Substitutions in a minibinder against a CheY-like protein from Silicimonas algicola

The site on this CheY-like chemotaxis protein from Silicimonas algicola mixes acidic side chains with hydrophobic patches and exposed backbone. A binder must cover the nonpolar surface without leaving charges or hydrogen-bonding groups buried and unpaired. All structures and binding effects described here come from computation, not experiment.

Target sequence: MTDEPLTILAVEDEALIAMELEDLLKDLGHNVMGPASTPAAAIELLQSRKPDVAVVDANLAGKSAQPVVDALKDAGVPVILASGYEPNELKQFGLEGLLVSKPYRAKDLARALEHVLRSGKD

Starting 70-residue binder: QPPPEDYDYTIAVRYRNPDDPLDSRIAAVRVRKGGKPLSDADIDAIVDWVVENVFGLDDRSGVTVRTRRN

The two are predicted to dock like this:
């Protein structure tokens, strides 16, 4: 169970972060599908291949990820949602605006993957 | 698809411990500069803040940084 490679669909609108997330998931021993940068691209990929699980950014370029989450649920694919925040402390840098998107921690992803696979067997 | 983000830059910050794949962290910072350049000093200050406050690390050991203009 914990030793089996998964095929993970990653849905992340930021190309640099998608690349780093793909690398992180590969370091955990998994295969990555996509990454897809938009809900439409993710849904299109899902029509061709079924991943074991998806990691989805809850906010894709300011838009809700709900359409892709709904499509994944309809296909029977478990979903791990990632969220982010805008810390007030970064305003002190004198920049016009900052957004810290969705930190990913490998330990949290590994734990979520294990939980999702165990729950999906029921 | 929807209108573009009005953020000018993205800073991707990755922490990796090569001895422990479970000890890896990723964050992105999207920055609005209104068309002005993002200086090296700006990047350093933001990265230091992420390393300390988002990652909870004492220094940049194991940290890599990539910057992209959108």
């Amino acid at each position: 169970m914990t030793d089996e490679p998964l095929t993970i669909l990653a849905v992340e609108d930021e190309a640099l972060i998608a690349m780093e997330l793909e690398d992180l998931l590969k370091d955990l021993g998994h295969n990555v599908m996509g990454p897809a940068s938009t809900p439409a691209a993710a849904i299109e990929l899902l029509q061709s291949r079924k991943p074991d699980v998806a990691v989805v950014d809850a906010n894709l370029a300011g838009k809700s990820a709900q359409p892709v989450v709904d499509a994944l649920k309809d296909a029977g694919v478990p979903v791990i949602l990632a969220s982010g925040y805008e810390p007030n402390e970064l305003k002190q840098f004198g920049l016009e605006g900052l957004l810290v998107s969705k930190p990913y921690r490998a330990k949290d992803l590994a734990r979520a993957l294990e939980h999702v696979l165990r729950s999906g067997k029921d | 698809q929807p209108p573009p983000e009005d953020y000018d830059y993205t800073i991707a910050v990755r922490y990796r411990n090569p001895d422990d794949p479970l000890d890896s962290r990723i964050a992105a910072v999207r920055v609005r500069k209104g068309g002005k350049p993002l200086s090296d000093a700006d990047i350093d200050a933001i990265v230091d803040w992420v390393v300390e406050n988002v990652f909870g690390l004492d220094d940049r050991s194991g940290v890599t940084v990539r910057t992209r203009r959108n």

Initially, the binder's second strand pairs with target backbone at Leu99, Ser101, Tyr104 and Ala106, while arginines on its strands meet the target's acids. Substitutions always refer to the binder, and each variant is built on and compared with the running best.

The Pro2Leu + Arg14Glu + Asp42Ala variant is dropped, with much worse predicted binding. No reliable pose emerges. Binder Arg14 had formed salt bridges with target Glu20 and Asp27, whereas the other two positions had no stable contact, so charge repulsion is the likeliest cause.

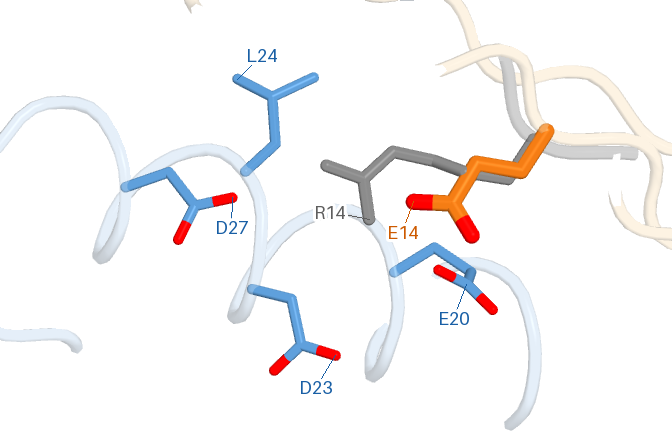
Arg14Glu near target Glu20, Asp23, Leu24 and Asp27, with the old side chain gray, the new one orange and target residues blue. Dashes in these pictures mark polar contacts in a single prediction; the discussion ignores those that don't recur across predictions.

The Ile26Ser + Ala27Phe + Arg66His variant shows far poorer predicted binding. Its placement is also uncertain. Binder Ile26 had lain against target Ile17, Glu20, Leu21, Leu24 and Tyr104, a largely nonpolar patch that serine would cover poorly. Added bulk at 27 or loss of the Arg66 salt bridge to target Glu20 may contribute.

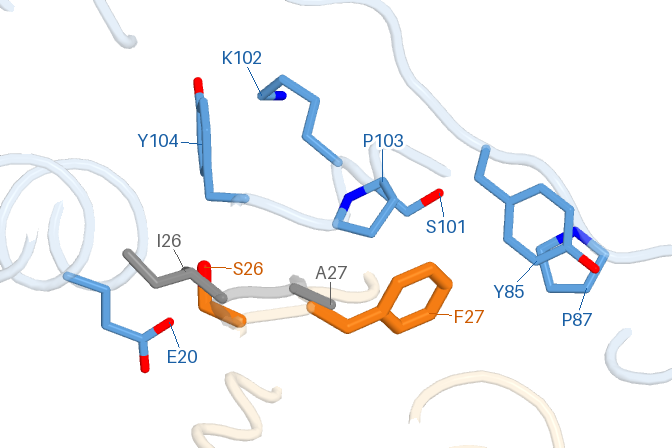
Ile26Ser and Ala27Phe with target Glu20, Ser101, Pro103 and Tyr104.

Should Ala12Phe + Arg30Phe + Lys33Glu be adopted, the target is expected to be held much more weakly. The complex cannot be modelled with confidence. The substitutions enlarge a side chain facing target Leu16, remove a salt bridge to target Asp13 and reverse a charge beside target Leu95; their effects cannot be separated.

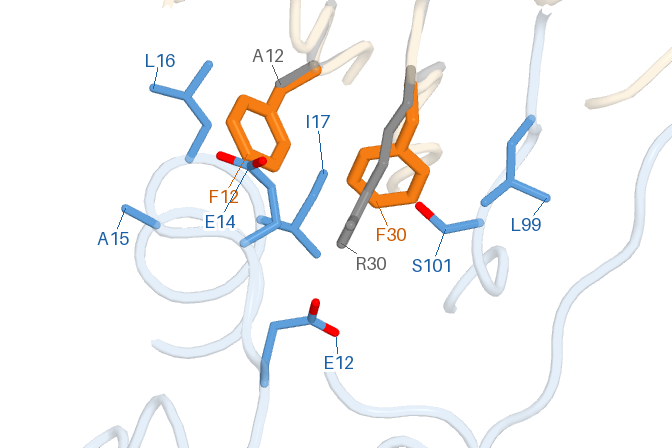
Arg30Phe and Ala12Phe, laid onto the earlier pose, near target Glu14, Leu16 and Leu99.

Ser24Gln + Arg25Tyr + Ile26Leu seems to help predicted binding and becomes the running best. Binder Gln24 retains the backbone bond to target Ala106, now also touching target Leu24 and hydrogen-bonding to target Asp27. Tyr25 lies against target Arg105 without the former like-charge pairing, and Leu26 still covers target Leu21 and Tyr104. The new bond and the relieved repulsion are both plausible contributors.

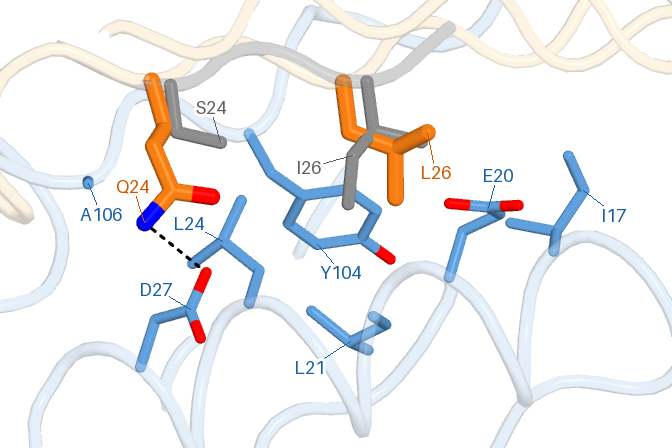
Ile26Leu and Ser24Gln with target Leu21, Leu24, Asp27 and Tyr104.

The Ala27Gly + Arg30Tyr + Arg66Lys variant is kept as the running best, with better predicted binding. Binder Tyr30 gives up salt bridges to target Glu12 and Asp13 but preserves contact with target Glu14 and Leu99. Lys66 maintains the bridge to target Glu20 and now also rests against it, while Gly27 only grazes the surface. These contacts do not clearly explain the gain.

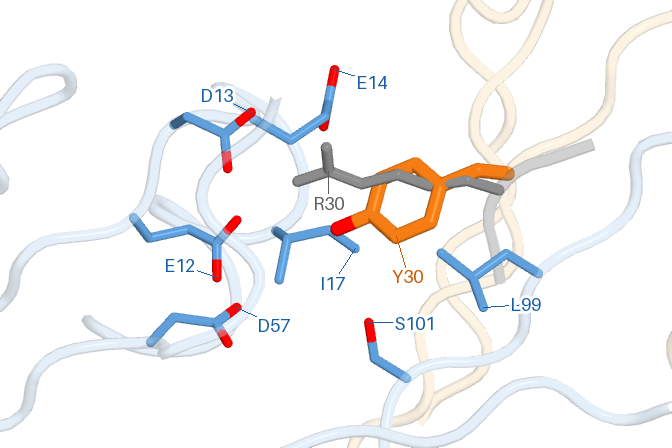
Arg30Tyr with target Glu12, Asp13, Glu14 and Leu99.

The Gln24Arg + Tyr25Ala + Tyr30Leu variant shows much poorer predicted binding. Binder Arg24 gains a salt bridge to target Asp27 but leaves target Leu24. Ala25 offers target Arg105 less surface, and Leu30 no longer reaches target Glu14, so reduced packing may be responsible.

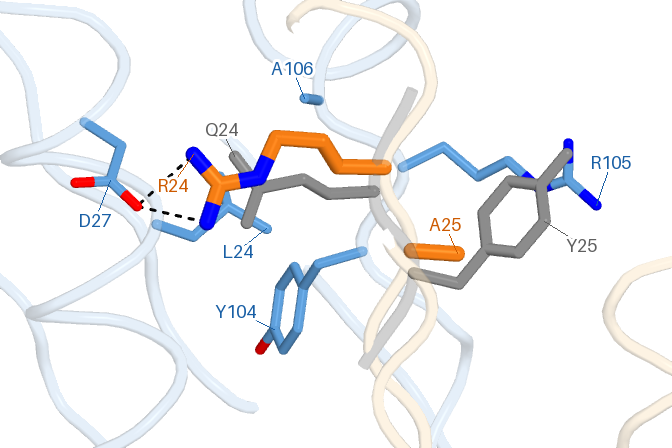
Gln24Arg and Tyr25Ala with target Leu24, Asp27 and Arg105.

Should Gln24Arg be adopted alone, the modelled hold on the target is again far weaker. Arginine bridges to target Asp27 but loses contact with target Leu24, while the bridges from binder Arg16 to target Asp27 and binder Arg14 to target Asp23 disappear. Another cation apparently competes with those already serving these acids.

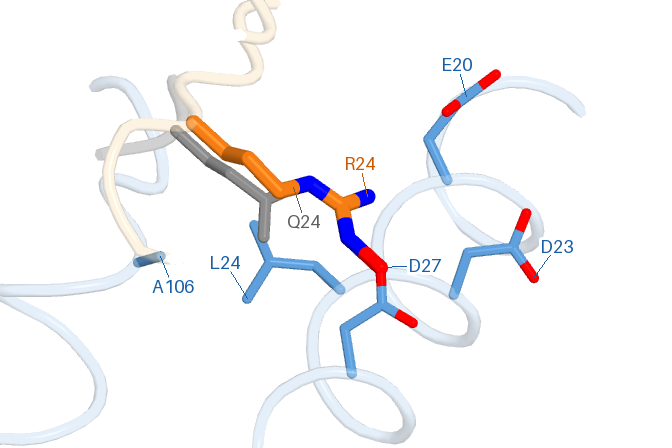
Gln24Arg with target Asp23, Leu24 and Asp27.

Ala12Tyr + Tyr30Lys + Val54Leu seems to hurt predicted binding badly. Binder Tyr12 and Lys30 both make new polar contacts with target Glu14, but binder Thr10 loses target Glu14 and Ile17, and Leu54 lacks valine's contact with target Pro103. The new bonds may come at the expense of close fit.

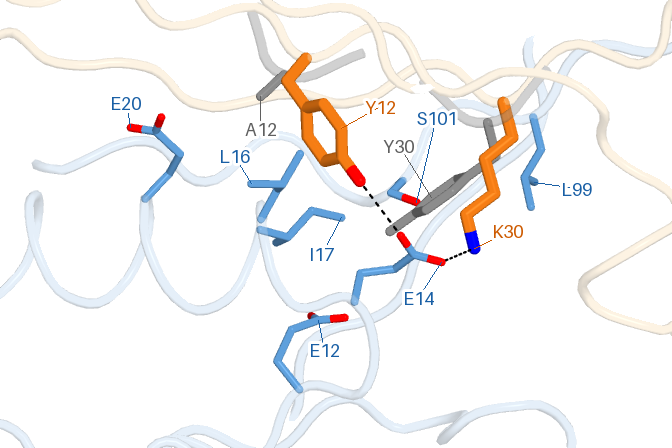
Tyr30Lys and Ala12Tyr with target Glu14, Leu16 and Ile17.

The Gln1Ser variant is kept, with far better predicted binding. Glutamine had no lasting contact, whereas binder Ser1 hydrogen-bonds to target Asp13 and Tyr85 and to the backbone of target Asn59, Ala61 and Gly62. Binder Pro2 and Pro3 settle onto the surface behind it. A small first residue apparently lets the N-terminus, normally positively charged, dock in this acidic recess.

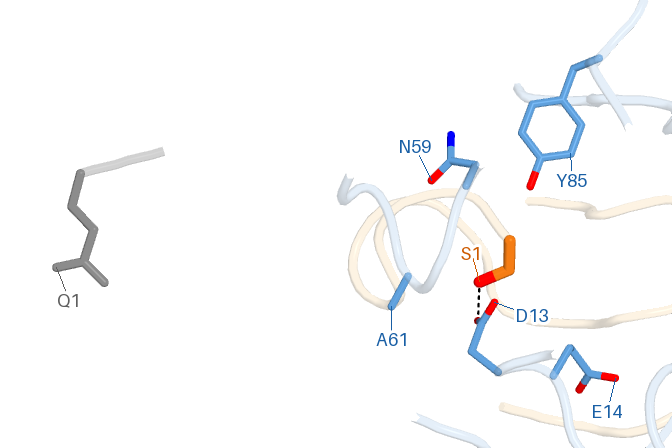
Gln1Ser, with the old binder laid onto the new pose, near target Asp13, Asn59, Ala61 and Tyr85.

The Ala12Gly + Arg14Asn + Tyr30Met variant shows far poorer predicted binding. Binder Asn14 hydrogen-bonds to target Glu20 but cannot replace arginine's bridges to target Glu20, Asp23 and Asp27. Gly12 nearly leaves target Leu16, and Met30 loses the ring's contacts with target Glu14 and Tyr85. Any of these losses could matter.

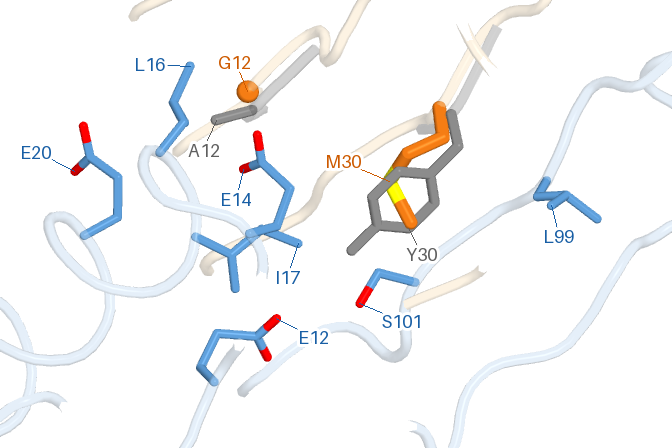
Tyr30Met and Ala12Gly with target Glu14, Leu16 and Ser101.

Should Pro21Leu be adopted, the target is expected to be held about equally tightly, so proline stays. Leucine rests on target Asp27, which proline only brushed, but a nonpolar contact with a carboxylate probably offers little.

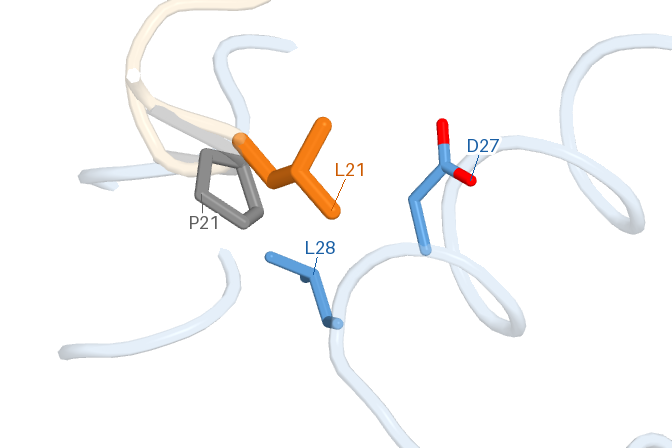
Pro21Leu with target Asp27 and Leu28.

Pro4Phe seems not to matter for predicted binding and is not carried forward. Both side chains touch target Ala61, and the larger ring finds no further partner.

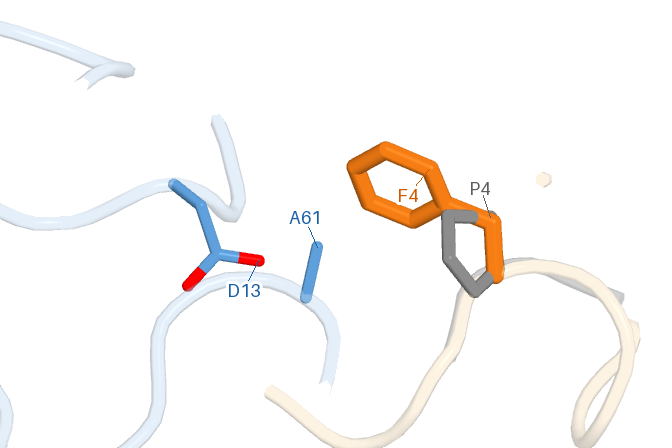
Pro4Phe with target Asp13 and Ala61.

The Arg14Ala + Leu26Arg + Ala28Ile variant is dropped, with much worse predicted binding. Binder Arg26 takes over the bridges to target Glu20 and Asp27 from position 14, but loses target Leu21, and target Asp23 loses its bridge. Ile28 keeps alanine's contacts with target Ile17 and Ser101. Moving the charge into a mostly nonpolar patch is probably a poor exchange.

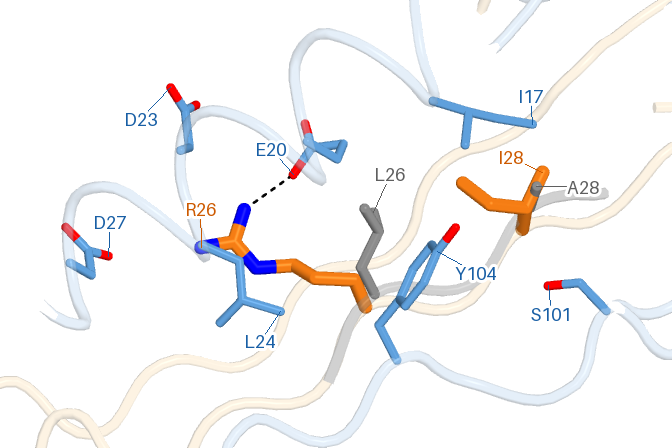
Leu26Arg and Ala28Ile with target Ile17, Glu20, Asp27 and Tyr104.

The Ser1Gly variant shows essentially unchanged predicted binding, and serine is retained. Glycine loses the side-chain bond to target Asp13 and the bond to target Tyr85, but its backbone still engages target Asp13, Asn59, Ala61 and Gly62 and adds target Asp57. The anchor thus appears to depend on backbone rather than hydroxyl.

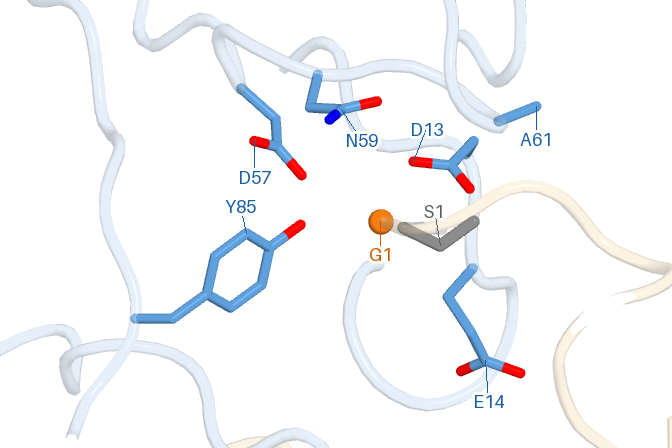
Ser1Gly with target Asp13, Asp57, Asn59 and Ala61.

Should Tyr30Lys + Arg32Asn + Asp42Asn be adopted, the predicted hold on the target is much weaker. Binder Lys30 bridges to target Glu12, Asp13 and Asp57, while binder Ser1 loses its bonds to target Asp13 and Asn59, suggesting competition for the recess. Asn32 adds contact with target Glu96, and Asn42 remains peripheral.

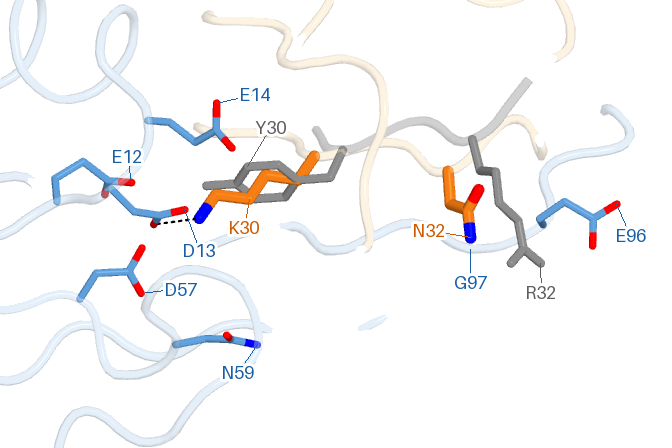
Tyr30Lys and Arg32Asn with target Glu12, Asp13, Asp57 and Glu96.

Tyr30Asn + Lys33Leu + Asp42Glu seems to hurt predicted binding severely, while positions 33 and 42 make little or no contact before or after. Binder Asn30 keeps only the backbone bond to target Leu99, and binder Ser1 again loses target Asp13 and Asn59. As this happens without an added cation, the tyrosine ring may itself support the docked terminus.

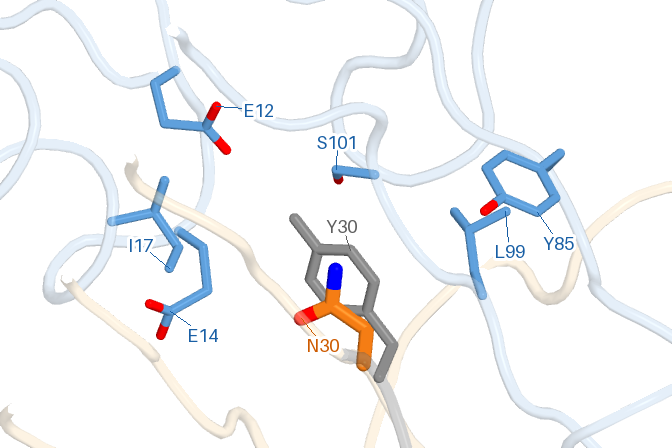
Tyr30Asn with target Glu14, Tyr85 and Leu99.

The best design overall carries Gln1Ser + Ser24Gln + Arg25Tyr + Ile26Leu + Ala27Gly + Arg30Tyr + Arg66Lys. It has a confidently modelled interface and is predicted to bind far better than the start.

Final sequence: SPPPEDYDYTIAVRYRNPDDPLDQYLGAVYVRKGGKPLSDADIDAIVDWVVENVFGLDDRSGVTVKTRRN

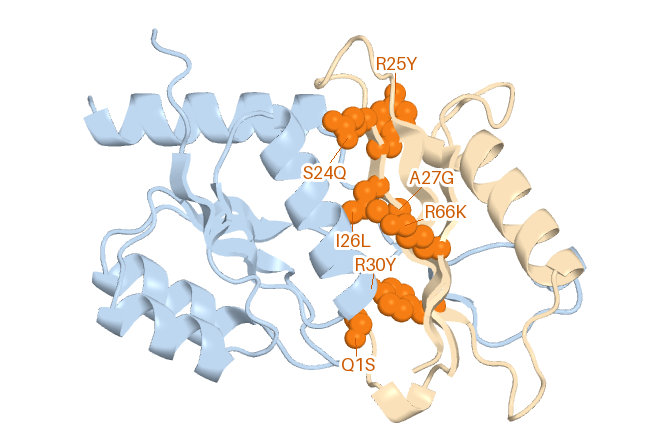
The final complex, with the target pale blue, the binder pale orange and side chains that differ from the start as orange spheres.

The predictions favor a binder strand paired with the target's exposed backbone, together with serine or glycine at position 1 to anchor the terminus near target Asp13 and Asn59. Along that strand they favor neutral, polar Gln24 beside target Asp27, Tyr25 against target Arg105, an aliphatic residue at 26 over target Leu21 and Tyr104, and Tyr30 against target Glu14 and Tyr85. Binder Arg14, Arg16, Lys66 and Arg68 serve the target's acids, while binder Ile46, Trp49 and Val54 cover target Leu95, Phe93 and Pro103. Most of these preferences are inferred from contacts and grouped substitutions; the evidence is most direct at positions 1 and 24.

The predictions argue against removing the charge at 14, adding arginine at 24 or 26, exchanging Tyr30 for a nonaromatic residue and, more tentatively, placing a large ring at 12. Larger side chains at 4 and 21 bring no computed benefit, and a new salt bridge appears to be a poor trade when it displaces existing contacts.